Biochemist: The target is an actinomycete DinB superfamily protein: MDTSPLSFLRRQYDIAWALTEISLAGLGDEECFWLPSPGAWTVRREPDGSWRADWAETEPDPPPLVSVGWLTWHVDMWWSTAHAHAVGRETTSPEQIVWAGTAAAAVARIERLHADWSAVLDQARDEDLAVAPASSWPFPGGQPFGDVLAWVNLELMKNAAEIGQLRRIRLVGNG

The starting minibinder is: MKWRLRRRIELLKAFIDHMEEFIEFLEDRIKNGGENSEFYRRLLEITKEGKKYNVELYKQFIELFEKI

This is the structural model for those sequences.
Amino acid sequence: MDTSPLSFLRRQYDIAWALTEISLAGLGDEECFWLPSPGAWTVRREPDGSWRADWAETEPDPPPLVSVGWLTWHVDMWWSTAHAHAVGRETTSPEQIVWAGTAAAAVARIERLHADWSAVLDQARDEDLAVAPASSWPFPGGQPFGDVLAWVNLELMKNAAEIGQLRRIRLVGNG
Amino acid sequence: MKWRLRRRIELLKAFIDHMEEFIEFLEDRIKNGGENSEFYRRLLEITKEGKKYNVELYKQFIELFEKI
Repeated sequence: MDTSPLSFLRRQYDIAWALTEISLAGLGDEECFWLPSPGAWTVRREPDGSWRADWAETEPDPPPLVSVGWLTWHVDMWWSTAHAHAVGRETTSPEQIVWAGTAAAAVARIERLHADWSAVLDQARDEDLAVAPASSWPFPGGQPFGDVLAWVNLELMKNAAEIGQLRRIRLVGNG
Repeated sequence: MKWRLRRRIELLKAFIDHMEEFIEFLEDRIKNGGENSEFYRRLLEITKEGKKYNVELYKQFIELFEKI
């Protein structure tokens, strides 16, 4: 039984990913665009054909409800950023991250992020965890790699649970 | 789809159980001292906050499961 900090963080990731898989299973376009309320944030097709998420640098108070489509974009946005930091690449602003255009494409991007992040975890060692990365994501001032891993686990778990709940709410309400 | 809700509840409980184990591990590492104690304290704080959130979510899922 592995008892290192990395082994705990890796196991927690595996659980969060398992929830993500069940939450995304069979996701359709209609589910992505369904609005839980009239003012919910969602993804919108622009005249140039790209899909952009509703976004504000400062979250409104109270926070808006969001669509499943928005949540899949949100996972892509923070996870792409986390991965870029982990591999020493420059990140893009949230306004530059476009939604993939369909449920299937959005799920495919999340599955690619899973594969890329798994590669990061496979190469990680316990001595890496206390080392702060060169960049300061997700928090100002640079955070140790282990804090980033913990945050990814928590954020993935949260967003996966949100997706599953919205899909269930829609299914019950439309039945 | 009660089986999907049941599986999601099981995964959430497993997540919480592993967070509890991790908290115990981190507390032991902090008690033993040494290098990286501030790192372990920060990681412990993150994990405790995450556990609190997930425990509340678990209660909500159980409540929902009982109503269907």

How does it sit?

Structural biologist: Its first helix lays Phe15, Phe22 and Phe25 along a largely hydrophobic target surface, while its second reaches the target's Asp147 and Lys158. All structures and binding effects here are predictions from computer-built interfaces, not measurements.

Biochemist: What does R7A+R8L+F22Y do?

Structural biologist: It underperforms badly in silico, with no reliable pose. The arginines originally lie against target Ile22, and binder Phe22 against target Pro5, Phe8 and Leu9. Shorter side chains or a hydroxyl in that greasy patch could each be responsible.

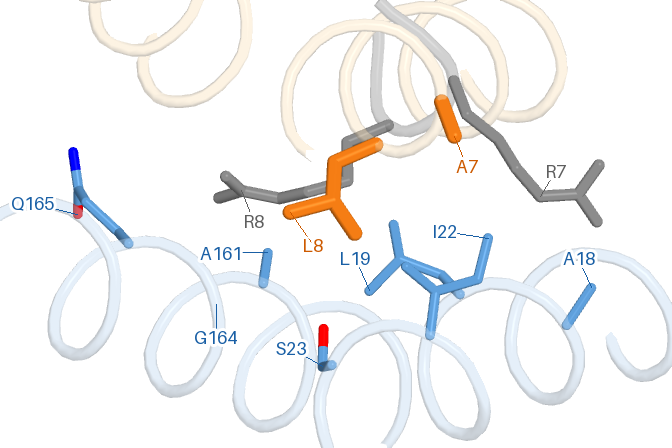
R8L and R7A near target Leu19 and Ile22, with old side chains gray, new ones orange and target residues blue. Here and below, any dashes link polar atoms that lie close in one sampled model; some don't hold up in repeat predictions, and the text doesn't count them.

Biochemist: And R4V+H18I+G50V?

Structural biologist: This also falls far behind in silico. Val4 only grazes target Ile22, and Val50 gains target Leu154 while binder Phe15 loses it. Ile18 drops histidine's contact with target Gln12. No single mutation can be blamed.

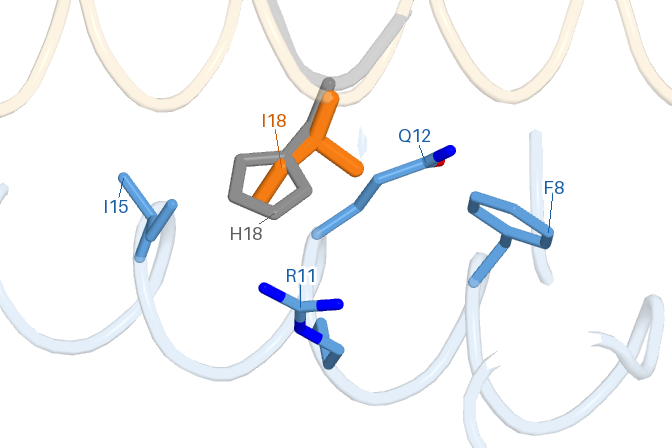
H18I beside target Arg11, Gln12 and Ile15.

Biochemist: What about L43K alone?

Structural biologist: It underperforms heavily in silico, and no dependable pose emerges. Leu43 only brushes target Gly146, Asp147 and Ala150, but may occupy a sheltered space unsuited to a charge.

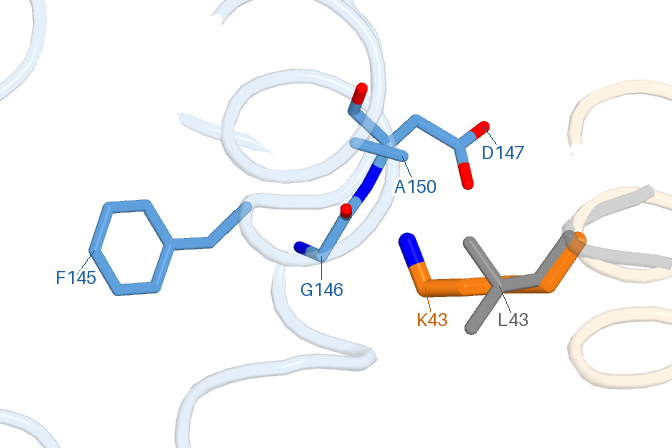
L43K overlaid on the earlier pose, near target Gly146, Asp147 and Ala150.

Biochemist: How does R42Y fare?

Structural biologist: Far below the starting design in silico. Arginine's salt bridge to target Asp147 becomes simple packing, and a bulky ring is probably a poor partner for that carboxylate.

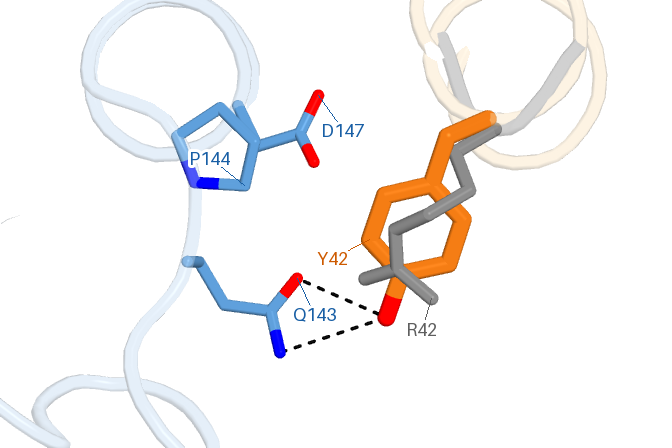
R42Y near target Pro144 and Asp147.

Biochemist: And F15L?

Structural biologist: It underperforms sharply in silico. Leucine keeps target Gln12, Ile15 and Met157 but loses Leu154, and the binder's neighboring Leu12 and His18 lose contacts too. Gains elsewhere don't compensate, suggesting the ring fills space that leucine cannot.

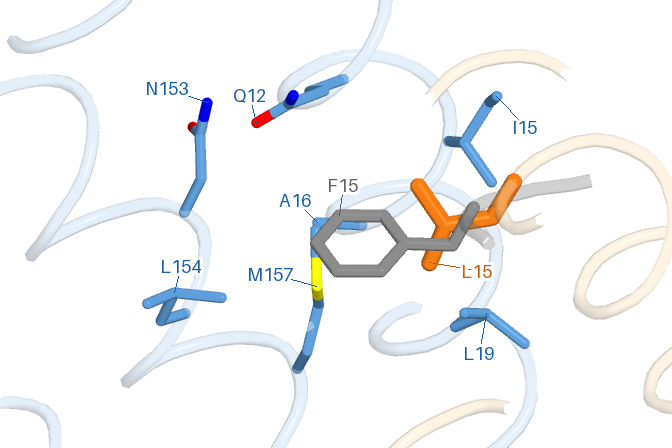
F15L among target Gln12, Ile15, Leu154 and Met157.

Biochemist: What happens with R42S?

Structural biologist: It outperforms the start in silico and becomes the current lead. A hydrogen bond to target Asp147 replaces the salt bridge, and binder Phe61 gains target Ala161. The bridge is evidently dispensable; a small hydroxyl group may fit more comfortably.

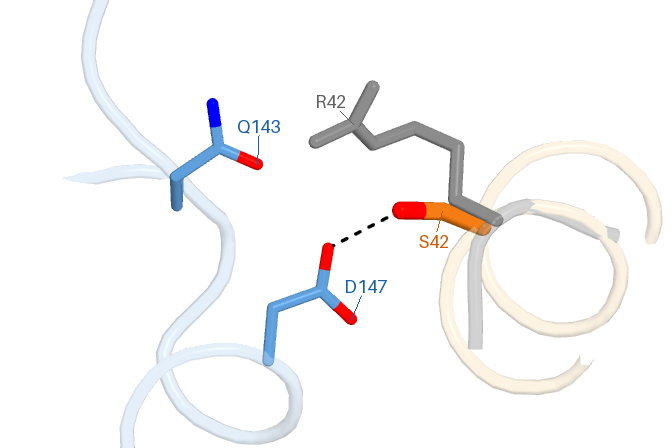
R42S near target Gln143 and Asp147.

Biochemist: Building on that, F39E+L43M+L57F?

Structural biologist: The combination underperforms the current lead in silico. Met43 packs against target Gly146 and makes a backbone hydrogen bond to Asp147, and Phe57 adds target Gln165. However, Glu39 loses target Pro144 and Gly146 and brings charge to a nonpolar patch, possibly outweighing those gains.

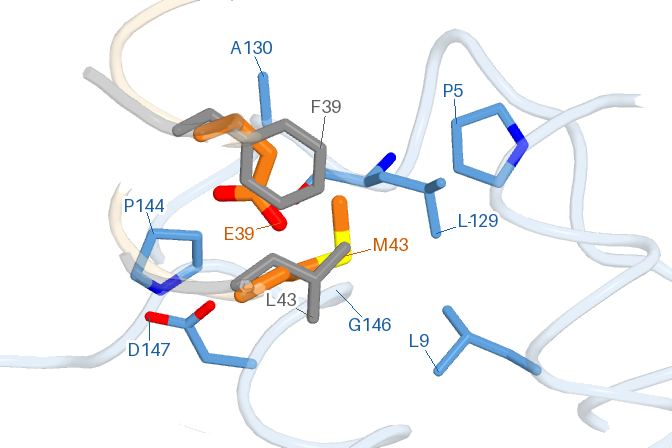
F39E and L43M near target Leu129, Ala130, Gly146 and Asp147.

Biochemist: How about R8K+F15V+F25L?

Structural biologist: It underperforms by a wide margin in silico. On the target, Lys8 loses Gly164, Val15 loses Gln12 and Leu154, and Leu25 loses Thr3 and Ser4. This fits the F15L result, though any of these mutations could contribute.

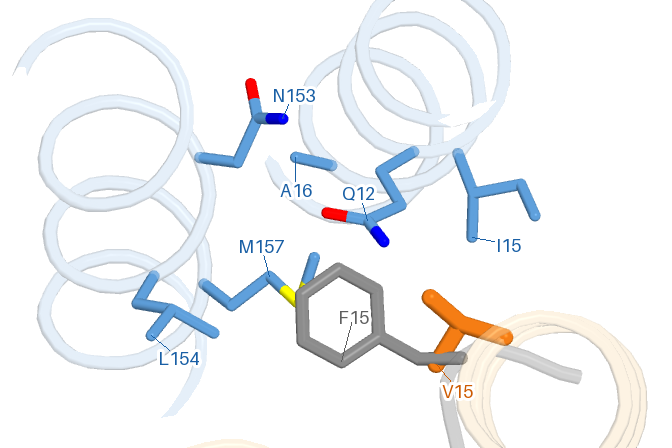
F15V among target Gln12, Ile15, Leu154 and Met157.

Biochemist: And R8G+F15Y+F39N?

Structural biologist: It roughly matches the current lead in silico, so isn't kept. Gly8 and Asn39 shed most of their predecessors' packing. Tyr15 loses target Leu154 but keeps Gln12, Ile15 and Met157 and hydrogen-bonds to Asn153's backbone. Retaining a ring may matter more than the Leu154 contact itself.

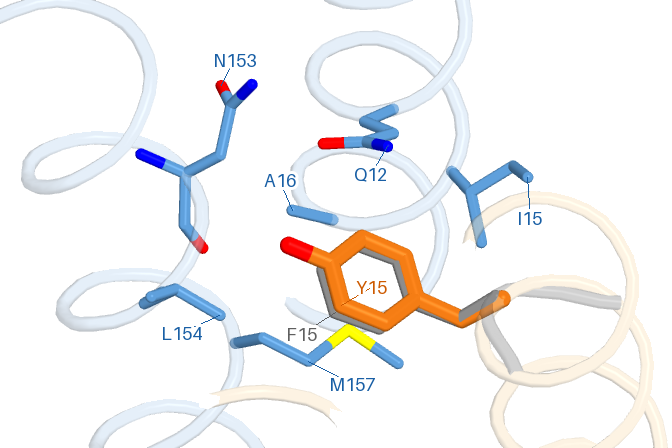
F15Y among target Gln12, Ile15, Asn153 and Met157.

Biochemist: What comes of F15I+S42N+F65D?

Structural biologist: In silico, it underperforms severely. Ile15 holds only target Ile15 and Met157, and Asn42 loses the hydrogen bond to target Asp147. Position 65 has no stable target contact either way. Both interface losses are plausible causes.

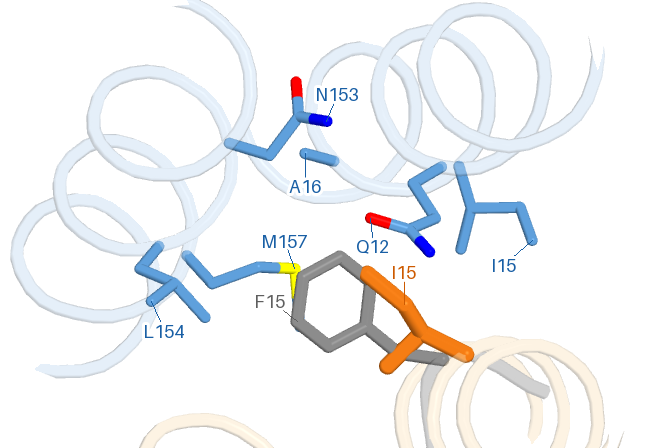
F15I among target Gln12, Ile15, Leu154 and Met157.

Biochemist: What does L43H do?

Structural biologist: It drops far below the current lead in silico, without a trustworthy pose. Leucine's light contacts don't explain so large an effect, but as with lysine, polarity or shape may be the problem.

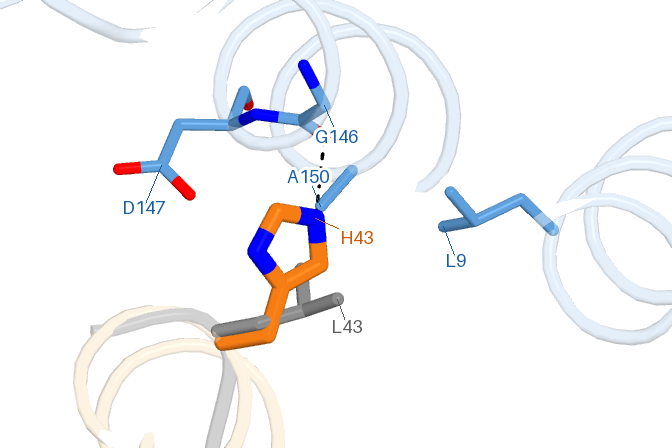
L43H near target Leu9, Gly146, Asp147 and Ala150.

Biochemist: And I68R?

Structural biologist: It performs about the same in silico and isn't adopted. The binder's terminal isoleucine rests on target Val172, whereas arginine finds no lasting partner. That contact seems to contribute little.

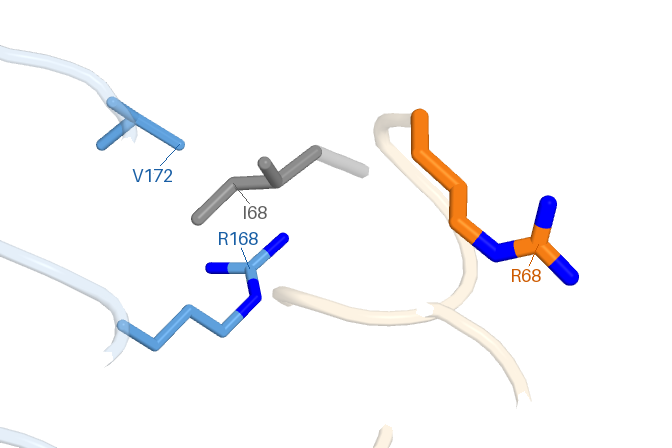
I68R near target Arg168 and Val172.

Biochemist: How does H18S compare?

Structural biologist: It outperforms the current lead in silico and takes its place. Histidine hydrogen-bonds to target Phe8's backbone and packs against Phe8, Arg11 and Gln12. Serine instead hydrogen-bonds to Gln12, while binder Phe15 gains target Asn153. Despite some losses elsewhere, a smaller polar residue may let the helix settle better.

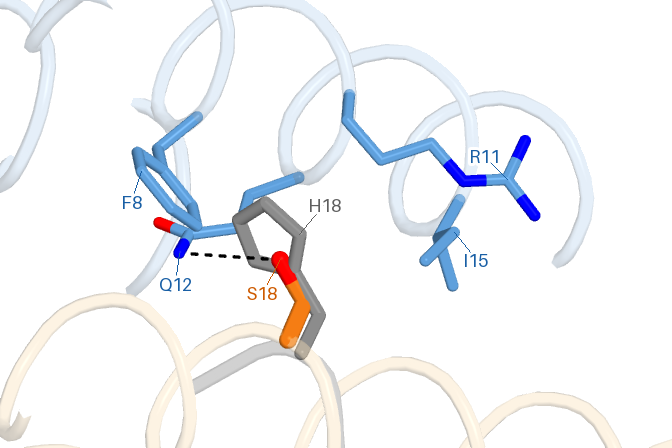
H18S beside target Phe8, Arg11 and Gln12.

Biochemist: With both serines in place, Y53Q?

Structural biologist: It comes out about level in silico and is set aside. Glutamine only skims target Lys158, where tyrosine packs, while binder Leu57 and Phe61 gain target Ala161. This ring appears replaceable.

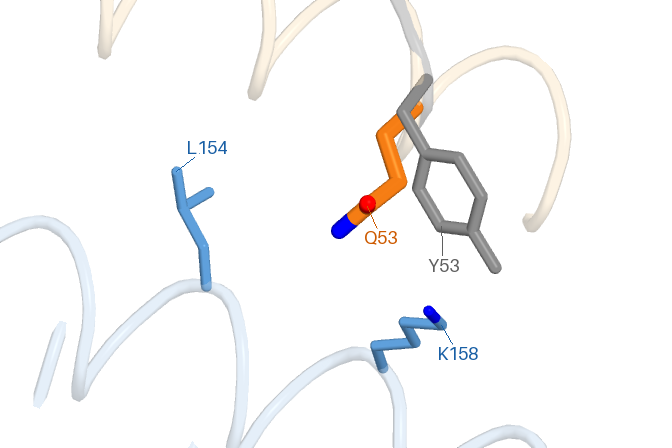
Y53Q near target Leu154 and Lys158.

Biochemist: What about F25Y+F39L+L57I?

Structural biologist: There is no clear difference in silico, so the current lead stays. Tyr25 keeps target Ser4, Pro5 and Phe8 but loses Thr3. Leu39 retains only target Leu129 and Ala130, and Ile57 gives up faint contacts. These conservative swaps seem tolerated together.

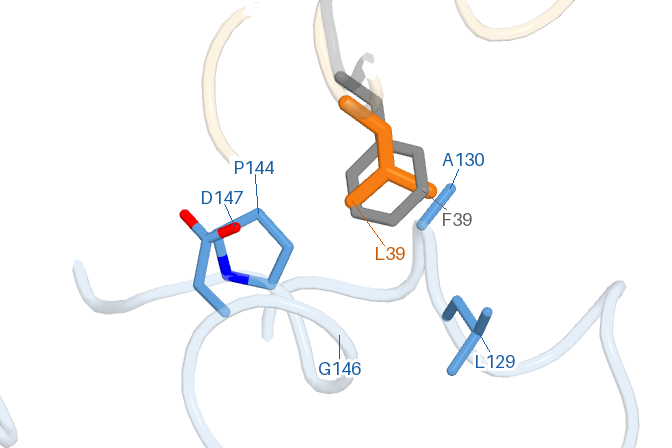
F39L near target Leu129, Ala130 and Pro144.

Biochemist: And R4Q+R8E+F39L?

Structural biologist: This trial outperforms the current lead in silico, and its mutations are kept. Gln4 packs against target Ile22, which arginine only grazes. Glu8 loses target Gly164 but keeps Leu19, adds Ile22 and forms a salt bridge with Arg168. Leu39 holds target Leu129, Ala130 and Pro144. The new charge pairing is an appealing explanation, but its effect isn't isolated.

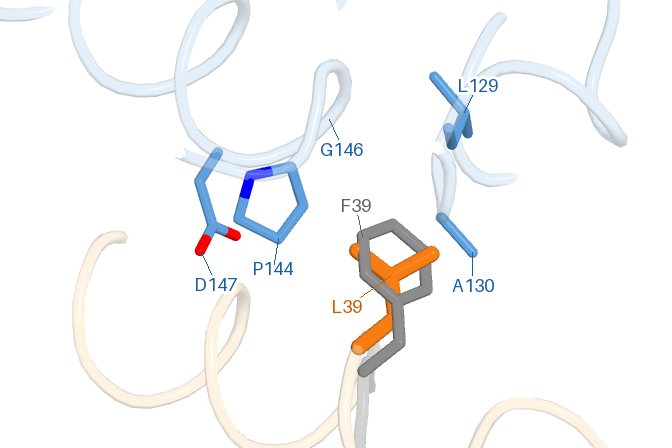
F39L beside target Leu129, Ala130, Pro144 and Gly146.

Biochemist: Which design is best overall?

Structural biologist: The one carrying R4Q+R8E+H18S+F39L+R42S, which far outperforms the start in silico and has a confidently predicted interface: MKWQLRREIELLKAFIDSMEEFIEFLEDRIKNGGENSELYRSLLEITKEGKKYNVELYKQFIELFEKI

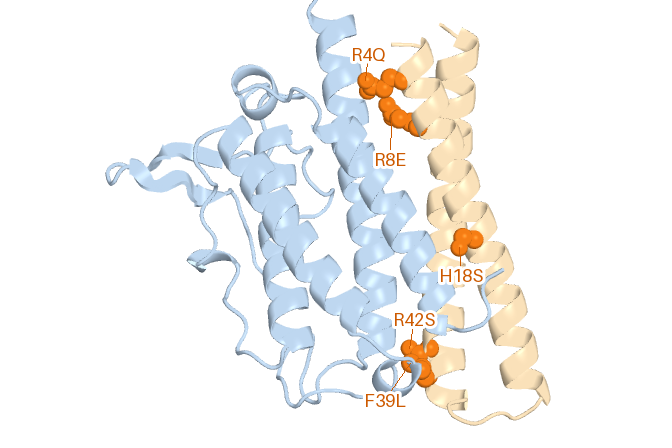
The final complex, with the target pale blue, the binder pale orange and side chains differing from the start as orange spheres.

Biochemist: So what does this target want?

Structural biologist: The predictions favor an aromatic ring at binder position 15, against target Gln12, Ile15 and Met157, and leucine at 43. Binder Leu11, Phe22 and Phe25 supply further hydrophobic packing, though none is varied alone. Small hydroxyl side chains suit positions 18 and 42, hydrogen-bonding to target Gln12 and Asp147. Glutamate at 8, facing target Arg168, is favored in combination with Gln4 and Leu39, while positions 53 and 68 look forgiving. The predictions argue against aliphatic replacements at 15, lysine or histidine at 43, and tyrosine at 42.